# Nanobody variants against a Roadblock/LAMTOR2 domain protein

The target is a Roadblock/LAMTOR2 domain-containing protein from Nitrososphaerota.

Target sequence: MIKTFLKVPPLPNMDYKNLIDTIMGLDENIRYATICDMDSNQVETRHREGVTNYLSDDETKESLDHAVSSWKSRAKLSNKIGKGKYVLAVYEKLRRVTVPLENDHLLLVTIDNQGGQSEIMDKIMNQIYGDYTQY

Starting nanobody, numbered sequentially along the chain: QLQLQESGPGLVKPSETLSLTCTVSGGPVLTFLFYQSWIRQPPGKGLEWIGHISFSGSTYYNPSLKNRVTISVDTSKNQFSLKLSSVTAADTAVYYCARIGREDYEIDSRGQGTLVTVSS

Structure prediction before any mutation:
């Protein structure tokens, strides 16, 4: 255990920007990515150029509120079944992925229903966890 | 499975630069949840953090070693490197590259270590 020997200054917001940019470049079917804190305040957001959102700004905010609330509840199970890694919701018109980030933030990604689901999830989660686990 | 492997000379002369490379396999060298880090253990002493590099490529160094440490990454080779300048006998240690959790600073994985001796 080396935690007591490290002094690490607070990281600048650049890691979230770089993550979002990387996510948007992983697959052409990724439409939108955003990172919010656990009060649903967005800190970084990207849209694919030329892609129109299905949800309004108010609906997107409500959707983030629901995702944050759900992940707070899900975190209560961590002592029994481990940390949650992601939730995938599949709609007729798109897929939505939420991934908790360890600095009390949440990543939300929307994806067209085209393209392989496991392949896209592998790309996203391997950028975050980096262990080449198949999802 | 993620693996880290140190490589570089085991013997370095005083006042010269210690240079090591860590090759990462089984995963990308830069990931969001982990720092890629260099640590060392001098003979008979505990582990000492040297520095690390983040997902964005930002470097952070132990203040007791700053001005002597450079950590760099080559994503095309999936490697990251340490340069420690102006070495003395006090820099003799087993050097490890390690993947350290971003939030908890616990070692997630590390290499087997390589002994670097500073000697004439």
């Amino acid at each position: 255990m080396i935690k007591t020997f490290l002094k690490v200054p607070p990281l600048p917001n650049m890691d979230y920007k770089n993550l979002i940019d990387t996510i948007m470049g992983l697959d052409e079917n990724i439409r939108y990515a955003t990172i919010c804190d656990m009060d649903s305040n967005q800190v970084e957001t990207r849209h694919r150029e030329g892609v129109t959102n299905y949800l309004s700004d108010d609906e997107t905010k409500e959707s983030l509120d629901h995702a944050v609330s759900s992940w707070k509840s899900r975190a209560k199970l961590s002592n029994k079944i481990g940390k949650g890694k992601y939730v995938l919701a599949v709609y007729e018109k798109l897929r939505r992925v939420t991934v908790p980030l360890e600095n009390d933030h949440l990543l939300l990604v929307t994806i067209d229903n085209q393209g392989g689901q496991s392949e896209i999830m592998d790309k996203i989660m391997n950028q975050i966890y980096g262990d080449y686990t198949q999802y | 499975q993620l693996q880290l492997q140190e490589s570089g000379p085991g013997l370095v002369k005083p006042s010269e630069t210690l240079s090591l490379t860590c090759t990462v396999s089984g995963g990308p060298v830069l990931t969001f949840l982990f720092y890629q880090s260099w640590i060392r253990q001098p003979p008979g002493k505990g582990l000492e953090w040297i520095g690390h590099i983040s997902f964005s490529g930002s470097t952070y160094y132990n203040p007791s070693l700053k001005n002597r440490v450079t950590i760099s990454v080559d994503t095309s080779k999936n490697q990251f490197s340490l340069k420690l300048s102006s070495v003395t006998a006090a820099d003799t240690a087993v050097y490890y590259c390690a993947r350290i959790g971003r939030e908890d600073y616990e070692i997630d994985s590390r290499g087997q270590g390589t002994l670097v001796t500073v000697s004439s």

Every statement about binding here comes from a prediction of the interface, so structures and outcomes alike are computed rather than measured.

## CDR1 and CDR3 at the target's C-terminal region

The first candidate carries p.Gly26Leu and p.Leu33Tyr, and it comes out far behind the starting design in the prediction. In the starting CDR1, Gly26 only grazes target residues 130 to 132, while Leu33 rests against target Glu102, Ile128 and Tyr129 and shares a backbone hydrogen bond with Ile128. The variant cannot be placed reliably. Either larger side chain might crowd the site, but their effects cannot be separated. The starting design remains the baseline, the best design so far and the parent of the next candidate.

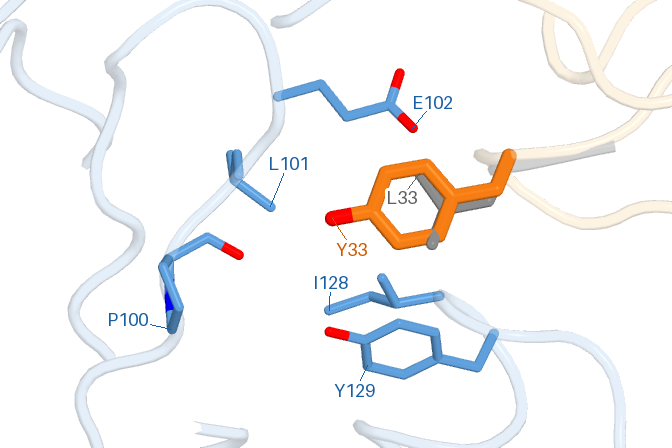
The p.Leu33Tyr edit, with the old side chain in gray, the new one in orange, and target residues including Glu102, Ile128 and Tyr129 in blue. Here and below, any dashes link polar atoms that lie close in one sampled model; a bond that most other predictions lack is treated as absent in the text.

With p.Arg99Trp in CDR3, computed binding goes down. The arginine hydrogen-bonds to the backbone of target Tyr129 and Gly130. The variant has no dependable pose, but a rigid indole is probably a poor substitute for a long, flexible hydrogen-bond donor. The baseline keeps Arg99.

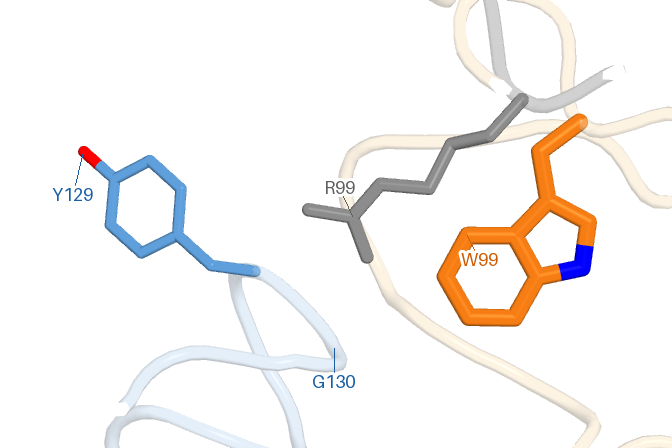
The p.Arg99Trp edit beside target Tyr129 and Gly130.

The CDR1 edit p.Thr31Met is predicted to be neutral. Methionine lies against target Tyr129 and Gly130, just as threonine does, so the longer side chain finds no new partner. Elsewhere, binder Ile100 gains contact with target Leu6, and binder Ser56 loses a backbone hydrogen bond to target Asp15. The edit is not carried forward.

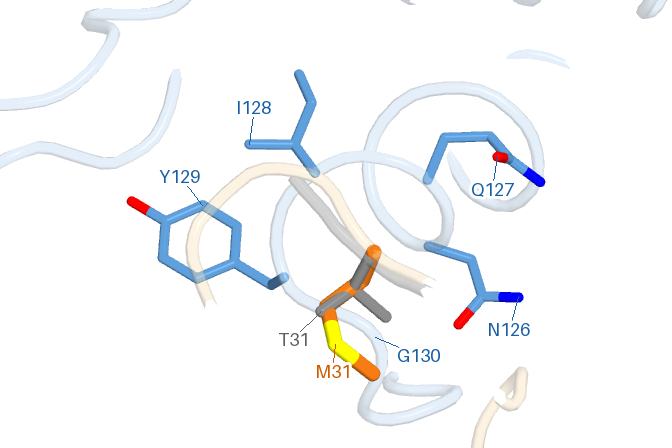
The p.Thr31Met edit with target residues Asn126 to Gly130.

## CDR2 and the surface around target Asp15

The next candidate, p.Ser56Tyr in CDR2, is predicted to destabilize the complex greatly. The small serine fits against target Asp15 and Asn18, bonding to Asp15 through both its backbone and its hydroxyl. The tyrosine variant yields no trustworthy arrangement, plausibly because there is too little room for a ring. Serine stays.

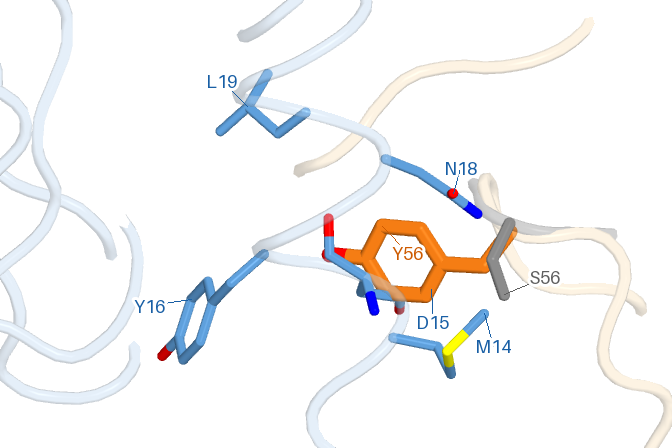
The p.Ser56Tyr variant laid onto the baseline's pose, near target Asp15, Asn18 and Leu19.

When p.Phe55Glu and p.Tyr60Met are made together, computed binding goes down sharply. In the baseline's CDR2, Phe55 covers Asn18, Leu19 and Thr22 on a target helix, and Tyr60 meets Pro9 and Leu11 in a target loop. The new contacts are uncertain. Burying a carboxylate against leucine would be costly, although the loss of either ring could contribute. Both edits are dropped.

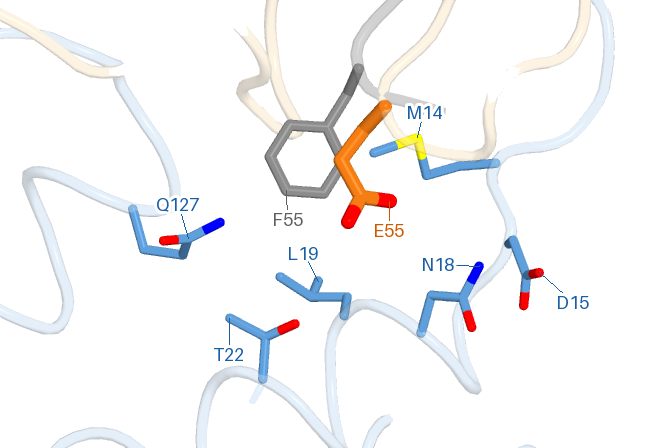
The p.Phe55Glu edit facing target Asn18, Leu19 and Thr22.

## The CDR loops around target Asp15 and Glu102

A candidate combining p.Phe32Tyr in CDR1 with p.Ser54Asn in CDR2 comes out ahead in the prediction. Binder Tyr32 retains the ring's contacts with target Asp15, Tyr16, Leu19 and Leu101, along with the backbone bond to Gln127, and it now touches and hydrogen-bonds to target Glu102. Binder Asn54 forms a hydrogen bond with target Asp15, which serine scarcely reaches.

Nearby, binder Ser56 gains a bond to target Asn18 while giving up some contact with Asp15, and binder Pro28 loses contact with target Tyr132. Each edit offers a donor to a carboxylate, so this comparison alone credits neither. Both enter the baseline.

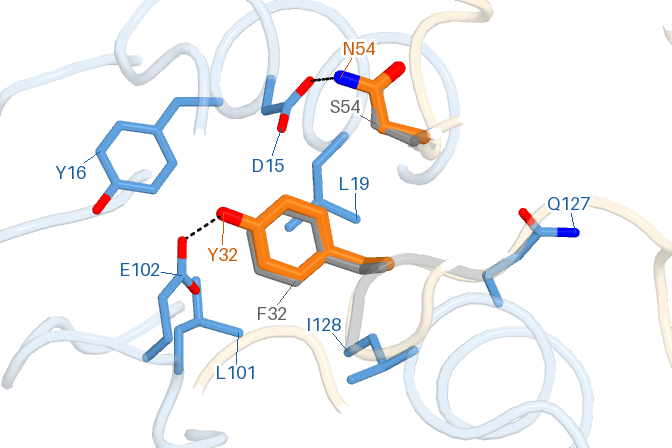
The p.Phe32Tyr and p.Ser54Asn edits among target Asp15, Tyr16, Leu19, Leu101 and Glu102.

In CDR3, p.Arg102Val is predicted to be beneficial. The arginine forms salt bridges with target Asp15 and Glu102, whereas valine simply leans on Glu102. In exchange, binder Tyr32 gains a backbone hydrogen bond with target Ile128, and binder Glu103 bonds to the backbone of target Asn103, although binder Glu106 loses contact with target Lys3. Salt bridges carry a cost in shed water, and a compact side chain may also let the neighboring loops settle better. Val102 joins the baseline.

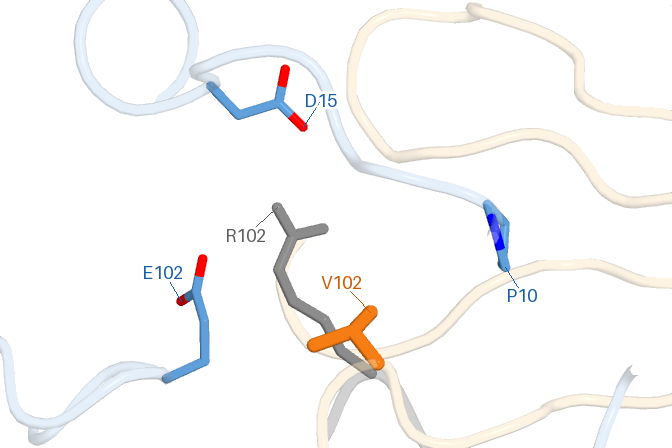
The p.Arg102Val edit with target Pro10, Asp15 and Glu102.

## CDR1 between target Glu102 and Gly130

On its own, the reversal p.Tyr32Phe is predicted to be deleterious. Phenylalanine keeps the backbone bonds and still contacts target Tyr16, Leu19 and Leu101, but it loses the hydrogen bond to target Glu102 and close packing with Asp15, Glu102 and Ile128. The bond from binder Glu103 to target Asn103 also disappears. Since the two side chains differ only by a hydroxyl, this comparison isolates that group's value. The baseline retains Tyr32.

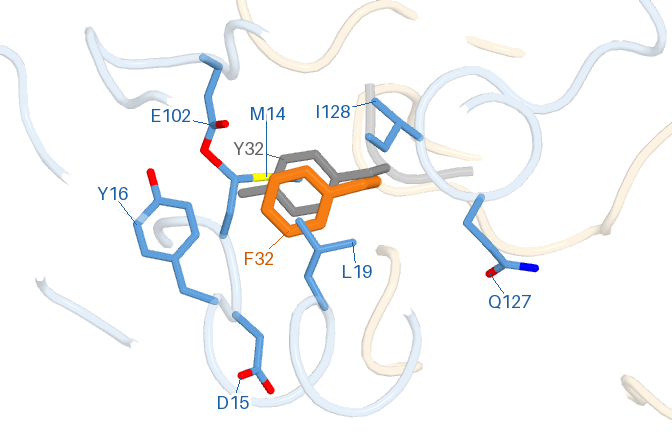
The p.Tyr32Phe edit surrounded by target Tyr16, Leu19, Glu102 and Ile128.

Pairing p.Pro28Ser with p.Tyr32Phe puts the candidate far behind in the prediction. Serine replaces proline's packing against target Gly130 with a backbone hydrogen bond, and phenylalanine again lacks the bond to target Glu102. The loss exceeds that of p.Tyr32Phe alone, suggesting that proline's fit or its stiffening of CDR1 is worth more than the new bond. Neither edit is kept.

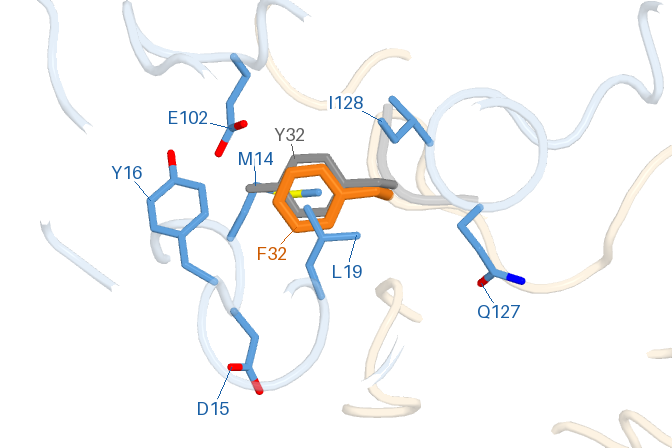
This candidate's p.Tyr32Phe edit near target Tyr16, Leu19, Glu102 and Gln127.

Together, p.Thr31Ala and p.Tyr32Phe are predicted to be harmless, leaving computed binding about level. Alanine gives up threonine's packing against target Tyr129, while phenylalanine touches target Met14 and Glu102 without the hydroxyl bond. Binder Gly26 and Pro28 both engage target Tyr132. Because p.Tyr32Phe alone is unfavorable, the alanine appears to offset its cost. The baseline is unchanged.

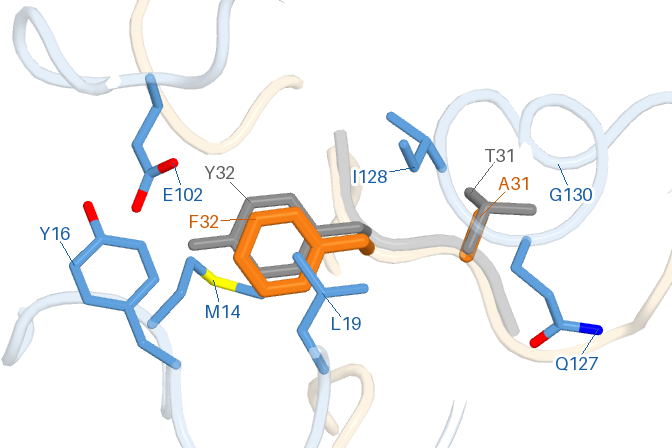
The p.Tyr32Phe and p.Thr31Ala edits with target Met14, Glu102, Ile128 and Gly130.

## CDR2 along the target's N-terminal loop and helix

Computed binding holds steady with p.Ser58Ala. This CDR2 position is peripheral: serine only brushes target Asn13, and alanine only brushes target Leu11. Binder Leu2 and Tyr35 pick up contacts with target Gly130 and Leu11, respectively, to no evident advantage. The hydroxyl seems dispensable, but the edit is not adopted.

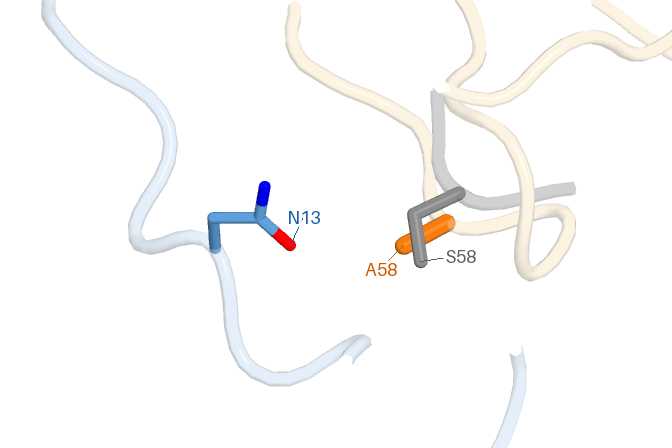
The p.Ser58Ala edit next to target Asn13.

The pair p.Tyr32Phe and p.Phe55His is predicted to be very harmful. The edits remove the hydroxyl that bonds to target Glu102 and replace the ring covering target Asn18, Leu19 and Thr22. No reliable complex emerges. Since the drop is larger than for p.Tyr32Phe alone, the smaller, more polar histidine probably suits this helix face poorly. The baseline stands.

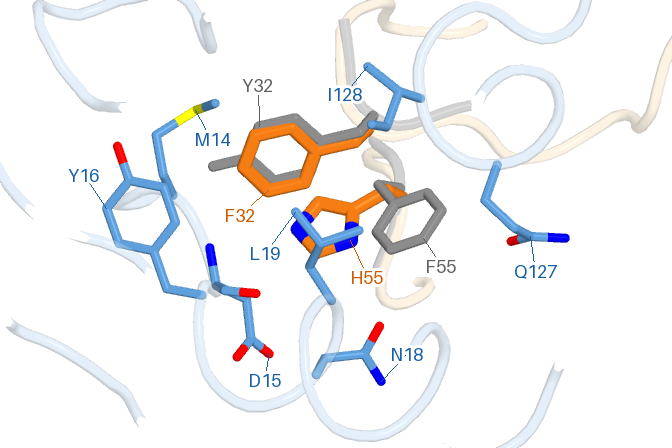
The p.Tyr32Phe and p.Phe55His edits near target Tyr16, Asn18, Leu19 and Gln127.

With p.Ser56Leu and p.Tyr61Glu, both in CDR2, computed binding goes far down. In the baseline, Ser56 hydrogen-bonds to target Asp15 and Asn18, while Tyr61 has no persistent contact with the target. The variant's placement is unresolved. Leucine may be too bulky, as tyrosine seems to be at this position, but an indirect effect of the glutamate cannot be excluded. Both edits are set aside.

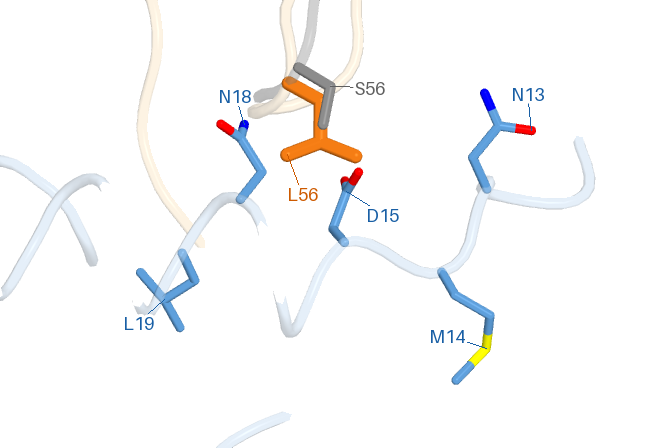
The p.Ser56Leu edit, with the variant laid onto the baseline's pose, beside target Asp15 and Asn18.

## CDR1 beside target Tyr129 to Tyr132

Made alone, p.Thr31Ala is predicted to stabilize the complex. Threonine presses against target Tyr129, whereas alanine only skims target residues 127 to 130, so the gain seems to arise elsewhere. Binder Gly26 forms a backbone hydrogen bond with target Tyr132, and binder Pro28 settles against the same residue. Binder Arg99 shifts its bond from the backbone of target Tyr129 to that of Gly130, while binder Tyr32 loses its contact with target Asp15 and its backbone bond to Ile128.

A small side chain may let CDR1 lie closer along the target's tail. That would fit both the neutral prediction for methionine and alanine's apparent compensation for p.Tyr32Phe. Ala31 enters the baseline.

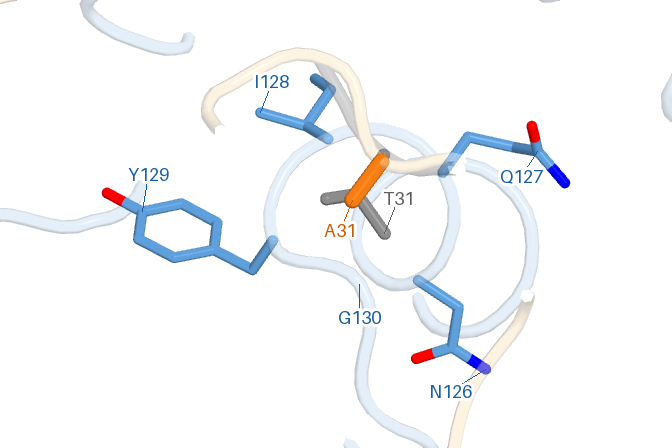
The p.Thr31Ala edit alongside target residues Asn126 to Gly130.

## CDR2 and CDR3 at the target's N-terminal region

The p.Ser56Asp candidate comes out behind in the prediction. Aspartate sits against target Asp15 and Asn18, as serine does in this baseline, but it brings a negative charge close to that of Asp15. Repulsion is the likely penalty, even though the side chain fits. The baseline keeps Ser56.

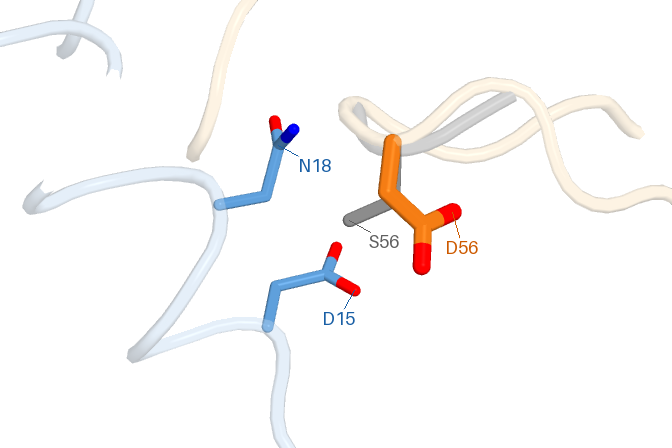
The p.Ser56Asp edit with target Asp15 and Asn18.

At the neighboring position, p.Phe55Leu is predicted to be strongly deleterious. Phenylalanine spans target Asn18, Leu19 and Thr22, but leucine reaches only Leu19. New contacts from binder Pro28 to target Asp131 and from binder Leu30 to target Gln127 do not make up the difference. Taken with the glutamate and histidine candidates, this suggests that the helix needs a side chain that is broad as well as nonpolar. Phenylalanine stays.

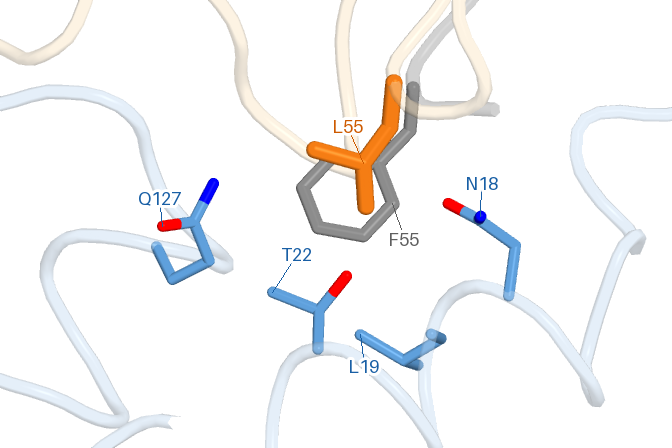
The p.Phe55Leu edit opposite target Asn18, Leu19, Thr22 and Gln127.

The CDR3 edit p.Tyr105Trp is predicted to be neutral. Tyrosine lies along target Lys3, Val8 and Pro10, whereas tryptophan meets target Pro9, and binder Tyr60 gains contact with target Pro12. This target loop appears to accept either ring by exchanging one set of contacts for another. The baseline retains Tyr105.

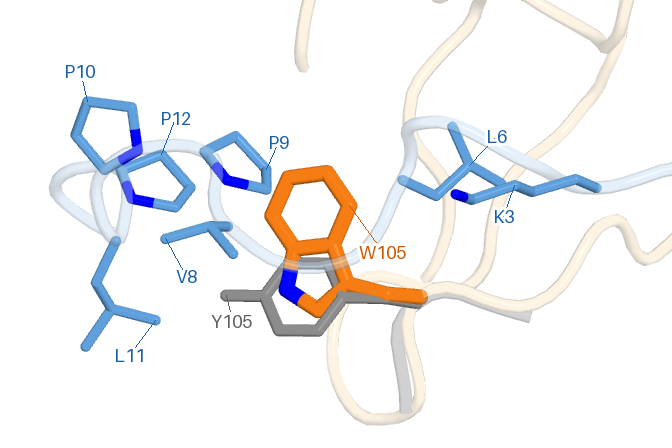
The p.Tyr105Trp edit along target Lys3, Val8, Pro9 and Pro10.

## The interface as a whole

The best design of the series carries p.Thr31Ala, p.Phe32Tyr, p.Ser54Asn and p.Arg102Val. It comes out far ahead of the starting design in the prediction, and its interface is modelled with confidence.

Its sequence is: QLQLQESGPGLVKPSETLSLTCTVSGGPVLAYLFYQSWIRQPPGKGLEWIGHINFSGSTYYNPSLKNRVTISVDTSKNQFSLKLSSVTAADTAVYYCARIGVEDYEIDSRGQGTLVTVSS

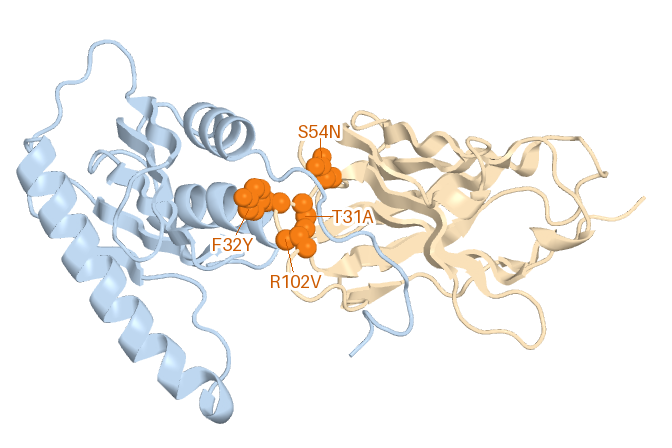
The whole final complex, with the target in pale blue, the binder in pale orange, and the side chains that differ from the start as orange spheres.

Against this target, the predictions favor a binder anchored by Tyr32 and Phe55. Position 32 does best with a ring against target Leu19, Leu101 and Ile128 and a hydroxyl for target Glu102. Position 55 calls for a broad, nonpolar ring across target Asn18, Leu19 and Thr22.

Around these anchors, the predictions favor compact binder side chains: alanine at 31, serine at 56, and valine over arginine at 102. They also favor keeping binder Pro28 and Arg99 against the target's C-terminal region, where binder Gly26 and Leu33 supply backbone hydrogen bonds. Binder Asn54 is never tested alone, so its contribution remains open, while positions 58 and 105 tolerate the conservative edits tried.

The changes to avoid, according to the predictions, are bulk or negative charge at binder position 56, a smaller or more polar residue at 55, tryptophan at 99, enlarging 26 and 33 together, and removing the proline at 28 or the hydroxyl at 32.